Mutations in a minibinder designed against an Eggerthellaceae CAAX protease

The target is a protein from Eggerthellaceae annotated as a CAAX protease, and the sequence used may be one domain of it. The site combines a helical surface, adjoining strands and several loops. The binder has 93 residues.

Target sequence: MKYAKKWISIDDQVDLLTRGKGLGCNNVDGLKRSLETIGYYRLSAYWFPYKTSSGDGKTVFREGTTFDEIMRTYEFDRRLRLLMFEAVARIEVFLRSRLAYFAAKEDGAFGYPDSARTKLSREYSAAKKSEQYIKHFANTYGDEHDLPPYWMMVECATMGTLELLFSKVSPSTRTAVASDLGVKVPVFKNWLSVLRVTRNACCHHSRVWNREWGVCPKIPNAWSWSGVANGRTFAVLSVIYHLLARISDAAEPWRGELEGLFEDFRDIGLDKVGVPSGWRDMTPWSRSE

Starting binder: SKEKKLLQKLADIVKRAYDGKLGGGIRLGDKKAREKIRKILEKLIDKIENEEHREFLKELVEIALSGDSTFDFTAYGLIEMYDYVDELLDELN

This is the structural model for those sequences.
């Protein structure tokens, strides 16, 4: 089957959006630049919620929809991803540190669970190819040790491999790590998956505004949430804040930046992020008041 | 017309799926929910009499809402379906 959509010029894209579909635009050069630097296809995910049926059955932009609103939405999403990634990165580093610490304490520096060794060995082999220090370790100690010590291994491993490793270490190690983070082991196993998917979305420039997550955070019963969807970005932000607040003095500055972002873009409407009215009174957010 | 009403219903369901407004706990991010959406859309698409339109929409539904599709490309696929249906509705006018 031949793909039916053809290349069209930037000028024709502008014409389609404005004259064809009724997008309000007082800065055509700005619209052209956005189509050039971001692209029509990527932008379509940000303008699509503003499309509706007109009285004659055609699809048009909802009356009053402007290019400026679309670009504010795009900018909101970009800034939100950067802020989410900053916090997720801090949480990831903490997890690497504490997992290595407790696993080595319980089972020794090389006491890996057998069920994780194949994936750990694969990532160690990849690290040997690209990291001079890892290659040196393998050359010096490799006849006695087929894997590096835990604290070195966690620096070679992807987040997905850390998730696997957490699931395979001893129950006491899992409990110690989760307890540091103020969360039960079954909930934290789910939150590791949430963090991995969130990290990947941020790194791949994927949209988090108006996103429905495939991996939804389990909401602790103690949070007493009612009527709030756990598959929207607010639930992910709530997990991030809970964890960040347990591990870093950066949590309150980070929260301040998030609140500032929400205030700067309150014209966008936070329902597309899943933010409920009164969210500052909800656990974990209420702790700052 | 019957075809016009069918295409309008199809566009409405695609838009609601994208917006998270299908109800019944159906969410675009959930793999099982995407398969439910696919089945709903296929039932409507099967009623389209024009073979070319029916086959193209079935292909888009399969690609966008397969179990292995990512959130981003599921969303792009729904947008593409909506736009195609809009073009068909324009042709009927």
């Amino acid at each position: 089957m031949k793909y039916a959509k053809k290349w069209i010029s930037i000028d024709d894209q502008v014409d389609l959006l404005t004259r064809g579909k009724g997008l309000g635009c007082n800065n055509v050069d700005g619209l052209k630049r956005s189509l050039e630097t971001i692209g029509y296809y990527r932008l379509s995910a940000y303008w699509f919620p503003y499309k509706t049926s007109s009285g004659d059955g055609k699809t048009v932009f909802r009356e009053g929809t402007t290019f400026d609103e679309i670009m504010r939405t795009y900018e909101f999403d970009r800034r939100l991803r950067l802020l989410m990634f900053e916090a997720v990165a801090r949480i990831e580093v903490f997890l690497r540190s504490r997992l290595a610490y407790f696993a080595a304490k319980e089972d020794g520096a090389f006491g890996y669970p057998d069920s994780a060794r194949t994936k750990l060995s694969r990532e160690y082999s990849a690290a040997k190819k690209s990291e001079q220090y890892i290659k040196h370790f393998a050359n010096t100690y490799g006849d006695e040790h087929d894997l590096p010590p835990y604290w070195m291994m966690v620096e070679c491993a992807t987040m997905g491999t850390l998730e696997l490793l957490f699931s395979k270490v001893s129950p006491s190690t899992r409990t110690a790590v989760a307890s540091d983070l103020g969360v039960k082991v079954p909930v934290f196993k789910n939150w590791l998956s949430v963090l991995r998917v969130t990290r990947n979305a941020c790194c791949h420039h994927s949209r988090v505004w108006n996103r429905e997550w495939g991996v939804c955070p389990k909401i602790p019963n103690a949070w007493s949430w009612s009527g709030v969807a756990n598959g929207r970005t607010f639930a992910v932000l709530s997990v991030i804040y809970h964890l960040l607040a347990r591990i870093s003095d950066a949590a309150e500055p980070w929260r301040g930046e998030l609140e500032g972002l929400f205030e700067d873009f309150r014209d966008i409407g936070l329902d597309k992020v899943g933010v409920p009215s009164g969210w500052r009174d909800m656990t974990p957010w209420s702790r700052s008041e | 017309s019957k075809e016009k009403k069918l295409l309008q219903k199809l566009a409405d369901i695609v838009k609601r799926a994208y917006d998270g407004k299908l109800g019944g706990g159906i969410r675009l991010g959930d793999k099982k929910a995407r398969e439910k959406i696919r089945k709903i859309l296929e039932k409507l698409i099967d009623k389209i009499e024009n073979e070319e339109h029916r086959e193209f929409l079935k292909e888009l539904v399969e690609i966008a809402l397969s179990g292995d599709s990512t959130f981003d490309f599921t969303a792009y696929g729904l947008i593409e379906m909506y736009d195609y249906v809009d073009e068909l509705l324009d042709e009927l006018n």

At the start, binder helices 1 and 4 flank target Phe48. Helix 4 also reaches the target loop around Arg207, and helix 3 touches target Met1. Every structure and effect below is computed, from a model's assessment of the predicted interface, and none is measured. Each step mutates the current lead, the best design so far, and is compared with it.

Step 1. Arg27His and Ala75Leu together give a large predicted loss. Binder Arg27, in a loop, donates a hydrogen bond to the backbone of target Trp213, while Ala75 in helix 4 grazes target Arg207. The variant has no reliable binding pose. Histidine may lack the reach, or leucine may crowd the interface. Both mutations are discarded.

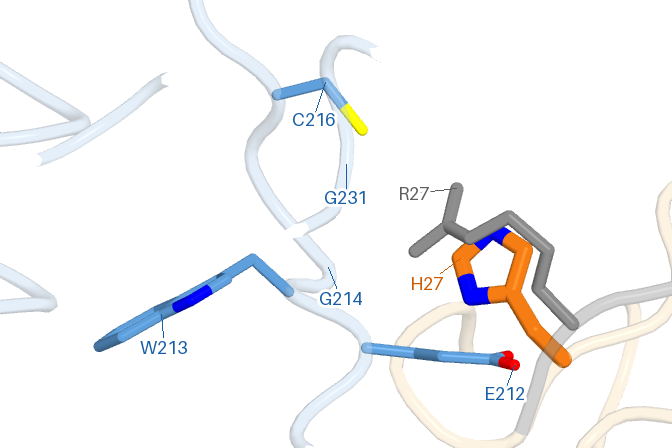
Arg27His near target Glu212, Trp213 and Gly214, with the old side chain gray, the new one orange and target residues blue. Dashes in these pictures mark polar contacts in a single prediction; the text goes by what most predictions agree on, which may be fewer bonds.

Step 2. Glu80Trp leaves predicted affinity about the same. In helix 4, the glutamate hydrogen-bonds to target Tyr3 and rests against Tyr3 and Lys5, whereas the tryptophan lies against target Tyr41. Aromatic packing may roughly compensate for the lost polar contact. The current lead keeps Glu80.

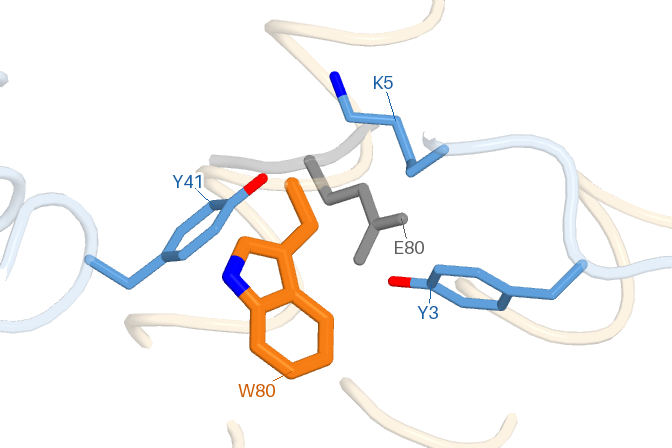
Glu80Trp with target Tyr3, Lys5 and Tyr41.

Step 3. Phe56Met has no clear effect on predicted affinity. Either side chain at this helix 3 position touches target Met1, which suggests that the contact needs no aromatic ring. The salt bridge from binder Asp72 to target Arg211 also disappears without an evident net cost. Phe56 stays.

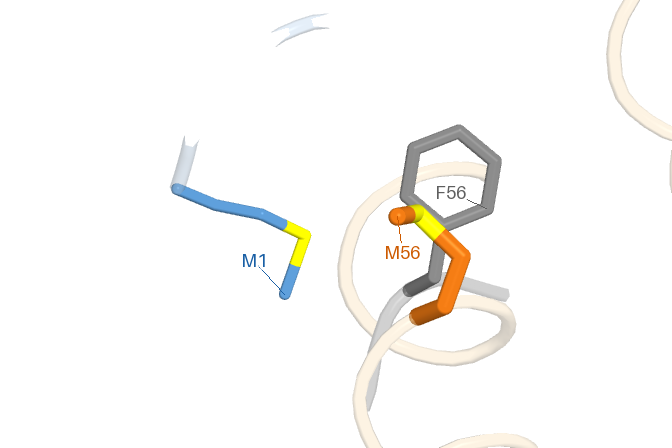
Phe56Met beside target Met1.

Step 4. Tyr82Asp is expected to enhance affinity. Like the tyrosine, the aspartate in helix 4 contacts target Phe48 and Thr59, but it adds a hydrogen bond to Thr59. The pose shifts, bringing binder Lys15 against target Thr52 and Thr59, with a hydrogen bond to the latter. Binder Arg27 and Leu28 lose their hydrogen bonds to target Trp213 and Glu212. The smaller, polar side chain may let the binder settle closer to the target's strands. This variant becomes the current lead.

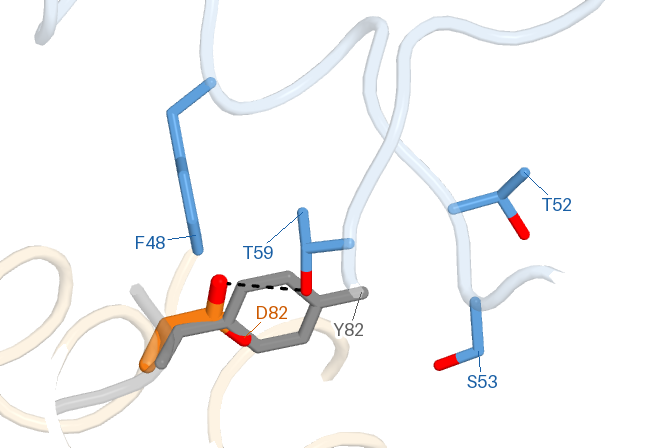
Tyr82Asp with target Phe48, Thr52, Ser53 and Thr59.

Step 5. Glu52Ala with Tyr76Asn is expected to reduce affinity sharply. Binder Glu52 in helix 3 only brushes target Met1, while Tyr76 in helix 4 lies against target Tyr41 and Arg42. No dependable pose emerges for the variant. Removing the aromatic ring is a plausible cause, but the two effects cannot be separated. Neither mutation is kept.

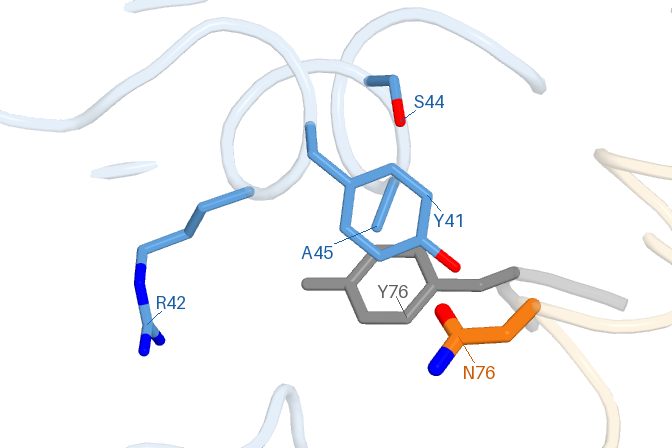
Tyr76Asn with target Tyr41, Arg42, Ser44 and Ala45.

Step 6. Glu52Gln alone produces a large predicted loss. The mutation removes a charge with little change in shape, yet the model no longer places the binder with confidence. The marginal contact between Glu52 and target Met1 does not explain this. The result also cautions against blaming step 5 on Tyr76Asn alone. The current lead is unchanged.

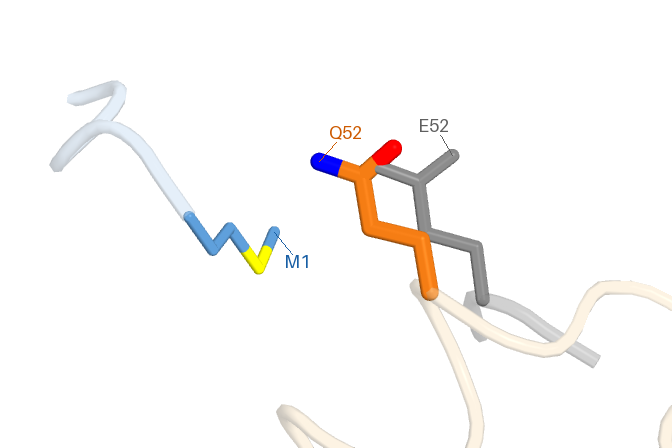
Glu52Gln near target Met1.

Step 7. With Asp19Glu and Arg27Tyr, predicted affinity is far lower. Binder Asp19 in helix 1 forms a hydrogen bond with target Asn210 and a salt bridge with target Lys272. Glutamate keeps the charge but only skims these residues, suggesting that side-chain length matters here. Binder position 27 meanwhile trades contact with target Ala229 for Glu212, and may share in the loss. Both mutations are dropped.

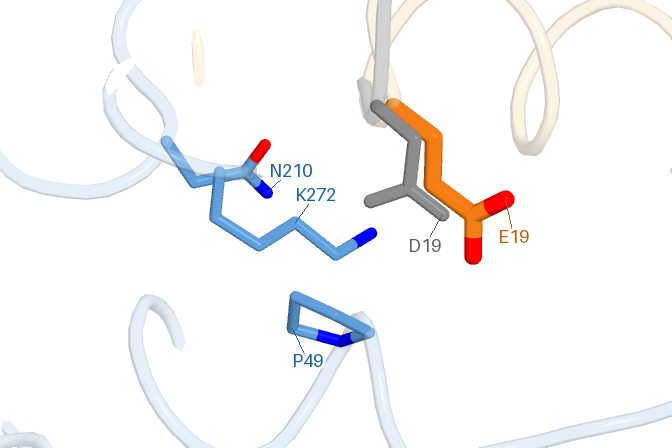
Asp19Glu with target Pro49, Asn210 and Lys272.

Step 8. Lys15Gln plus Ile79Met is expected to hurt considerably. Binder Lys15 in helix 1 lies along target Phe48, Thr52 and Thr59 and hydrogen-bonds to Ser53 and Thr59. Ile79 in helix 4 sits against target Ser44 and Phe48. The variant's pose is too uncertain to interpret. A shorter, neutral glutamine may fail to replace the lysine, or flexible methionine may fit less well than isoleucine. The pair is not retained.

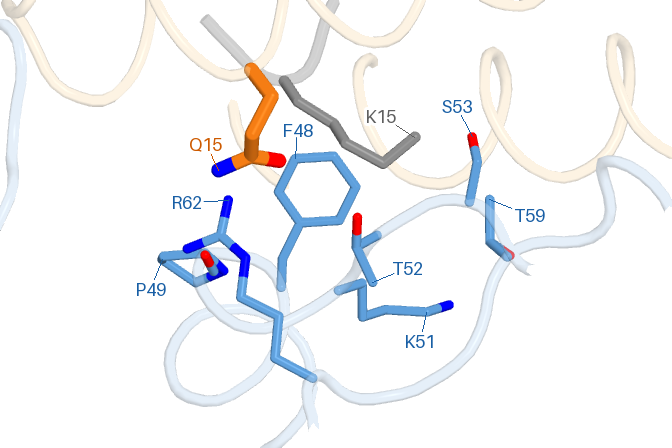
Lys15Gln with target Phe48, Thr52, Ser53 and Thr59.

Step 9. Leu28Ile with Glu52Lys gives a predicted gain. Binder loop position 28 still touches target Glu212, and Lys52 makes no lasting target contact. Elsewhere, binder Asp68 leaves target Gly214 and gains a salt bridge with Arg207, contact with Arg211 and a backbone-to-backbone hydrogen bond with Glu212. The benefit may therefore be indirect, and neither mutation can be credited alone. Position 52 evidently does not require a negative charge in this setting. Both mutations enter the current lead.

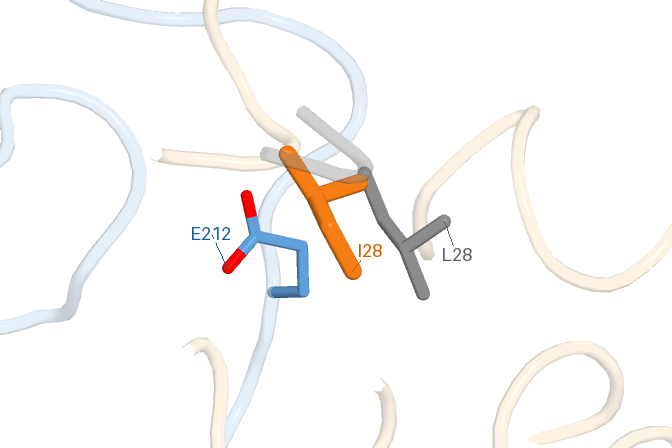
Leu28Ile beside target Glu212.

Step 10. Phe71Leu and Glu87Pro, both in helix 4, bring a large predicted loss. Binder Phe71 rests on target His204, and its backbone hydrogen-bonds to target Arg211. Glu87 has no persistent target contact. The variant yields no trustworthy pose. Leucine offers less packing surface, and proline, which lacks a backbone NH, could distort the helix. Both are set aside.

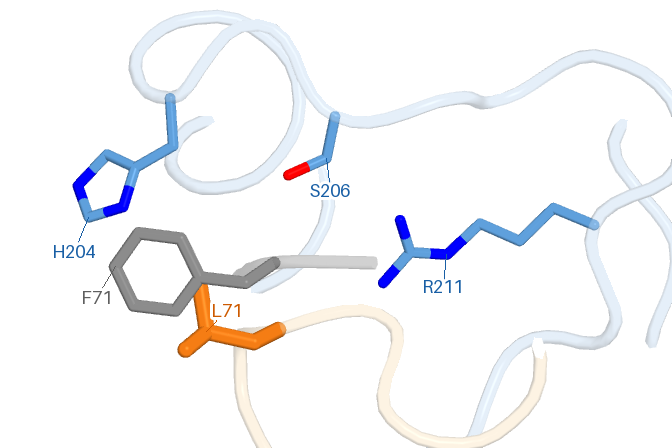
Phe71Leu with target His204, Ser206 and Arg211.

Step 11. Tyr18Phe leaves predicted affinity essentially unchanged. Removing the hydroxyl from this helix 1 residue eliminates a hydrogen bond to the backbone of target Ala45. The ring remains against target Ala45, Phe48 and Pro49 and now also touches Arg207. Ring packing thus appears to matter more than the hydroxyl. The current lead keeps Tyr18 at this step.

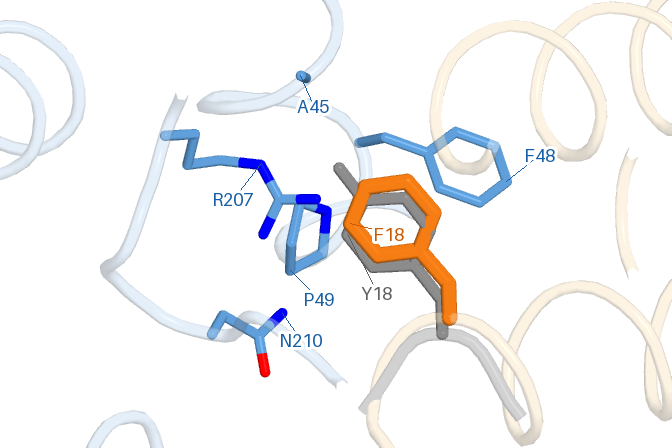
Tyr18Phe with target Ala45, Phe48, Pro49 and Arg207.

Step 12. Tyr18Phe, Phe73Gln, Met81Ile and Asp83Glu together are expected to help. Phe18 makes the same contacts as in step 11, where it is neutral alone, so the gain probably involves the helix 4 mutations. Binder positions 73 and 81 have no consistent target contact before or after, and Glu83 preserves the salt bridge to target Lys5. Elsewhere, binder Arg27 regains its hydrogen bond to the target Trp213 backbone, and binder Glu59 and Leu60 meet target Met1, while Asp68 loses the contacts gained in step 9. No single cause stands out. All four mutations are carried forward.

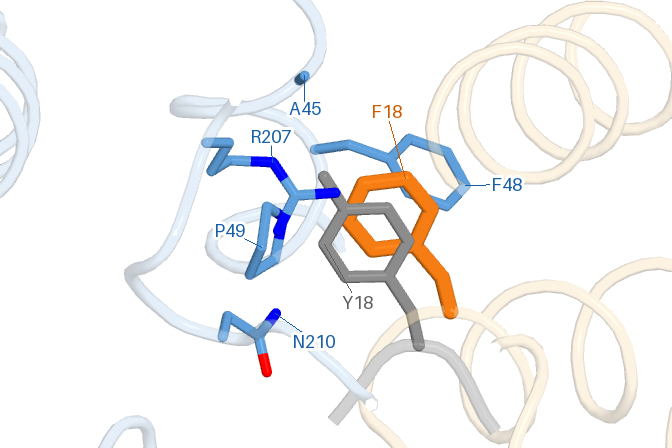
Tyr18Phe in the combined variant, with target Ala45, Phe48, Pro49 and Arg207.

Step 13. Leu89Met makes little difference to predicted affinity. Near the end of helix 4, leucine touches target Gly57 and Lys58, whereas methionine touches only Gly57. The packing against Lys58 at this edge of the interface seems dispensable. Leu89 remains.

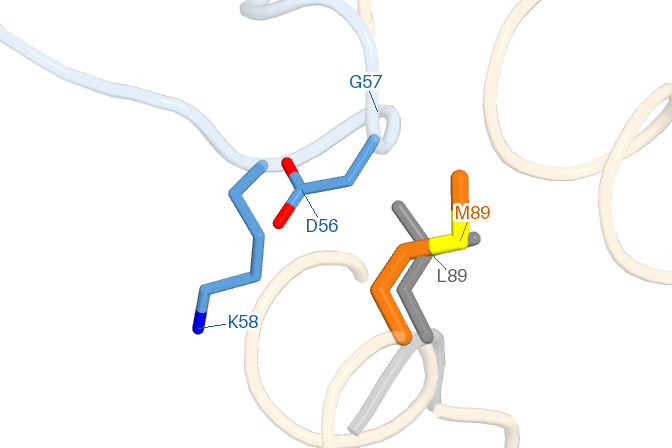
Leu89Met with target Asp56, Gly57 and Lys58.

Step 14. After Ala75Val and Asp86Trp, both in helix 4, predicted affinity is much lower. Binder position 75 stays in only faint contact with the target. Asp86 forms a salt bridge with target Lys21 and a hydrogen bond to the target Thr59 backbone. Tryptophan spreads over target Ser53, Gly57, Lys58 and Thr59 but makes neither bond, and binder Lys15 loses its hold on target Thr52 and Ser53. Broader packing seems a poor substitute for these polar interactions, although the valine may also contribute. Neither mutation is adopted.

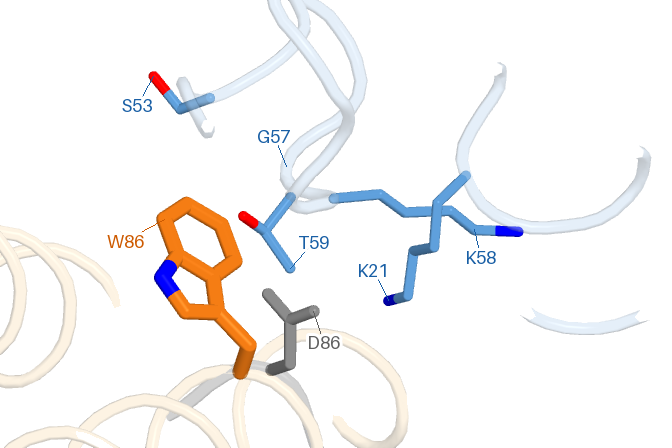
Asp86Trp with target Lys21, Ser53, Gly57, Lys58 and Thr59.

Step 15. Val14Arg is expected to reduce affinity greatly. The valine in helix 1 makes only glancing contact with target Phe48, and the arginine variant has no well-defined pose. A long, charged side chain may be hard to accommodate beside that ring, or may disturb the binder's own packing. Val14 is retained.

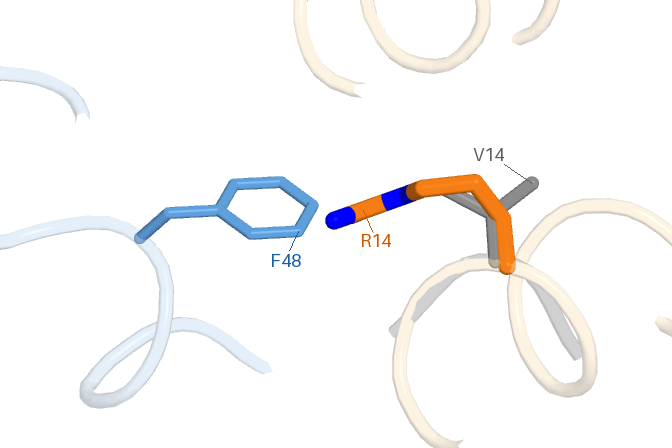
Val14Arg near target Phe48, with the variant laid onto the earlier design's pose.

Step 16. Asp19Phe with Lys21Phe results in a large predicted loss. Phe19 lies against target Phe48 and Pro49 but gives up the aspartate's bonds to target Asn210 and Lys272. Binder Phe18 also loses contact with target Ala45 and Arg207. In the adjoining binder loop, Phe21 removes a positive charge close to target Lys272 but finds no stable partner. As in step 7, the loss coincides with broken Asp19 bonds, though a second mutation again prevents firm attribution. Both are rejected.

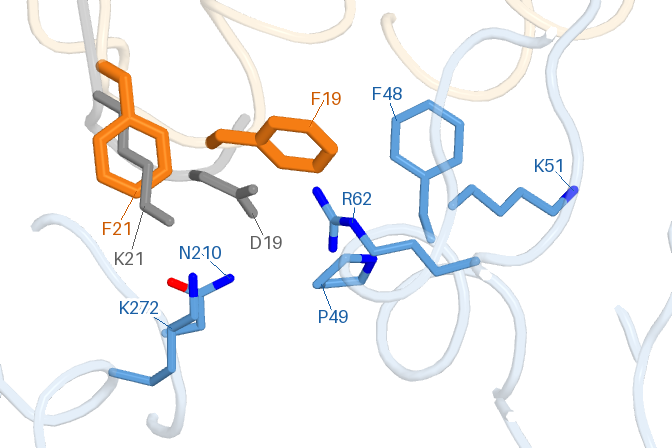
Asp19Phe and Lys21Phe with target Phe48, Pro49, Asn210 and Lys272.

Step 17. Ile79Val lowers predicted affinity. One carbon shorter, valine in helix 4 still touches target Phe48 but no longer reaches Ser44. Binder Lys15 also exchanges its hydrogen bonds to target Ser53 and Thr59 for bonds to the backbone of Phe48 and Lys51. Isoleucine appears to fill this space better. The current lead keeps Ile79.

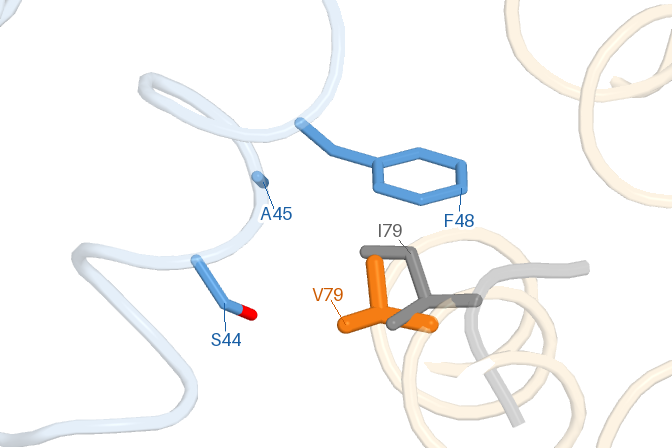
Ile79Val with target Ser44, Ala45 and Phe48.

The best design is the one from step 12, carrying Tyr18Phe, Leu28Ile, Glu52Lys, Phe73Gln, Met81Ile, Tyr82Asp and Asp83Glu. Its predicted affinity is far higher than that of the starting binder, and its interface is modelled with confidence.

Final binder: SKEKKLLQKLADIVKRAFDGKLGGGIRIGDKKAREKIRKILEKLIDKIENEKHREFLKELVEIALSGDSTFDQTAYGLIEIDEYVDELLDELN

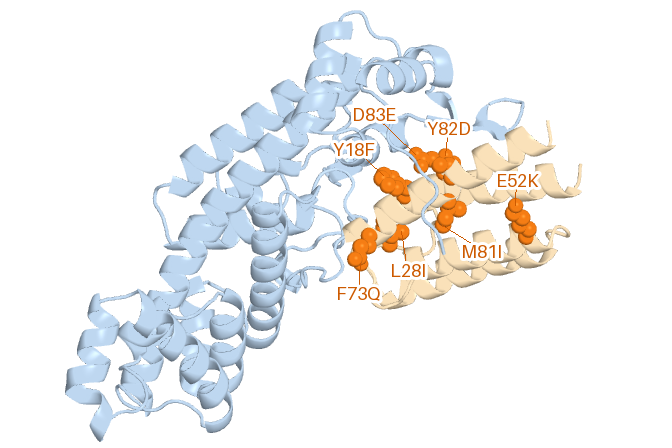
The final complex, with the target pale blue, the binder pale orange and side chains that differ from the start as orange spheres.

The predictions favor nonpolar packing around target Phe48, supplied by an aromatic ring at binder position 18 and isoleucine at 79, with a small residue at 14. Beside this patch, they favor Asp82 hydrogen-bonding to target Thr59. Isolated mutations support these choices.

Evidence from paired mutations is less direct. It favors keeping binder Lys15 against the target's strands, Asp19 with target Asn210 and Lys272, Asp86 with target Lys21 and Thr59, and Arg27 with the target Trp213 backbone. It also supports aromatic rings at binder position 71, on the target's Arg207 loop, and at 76, against target Tyr41 and Arg42. Binder positions 56, 80 and 89 tolerate the substitutions tried, while position 52 is sensitive for reasons its contacts do not reveal.

The predictions argue against arginine at binder position 14, glutamine at 52 and valine at 79. More tentatively, they disfavor enlarging Ala75, placing proline in helix 4, and exchanging the charge-paired aspartates at 19 and 86 for bulky aromatic residues.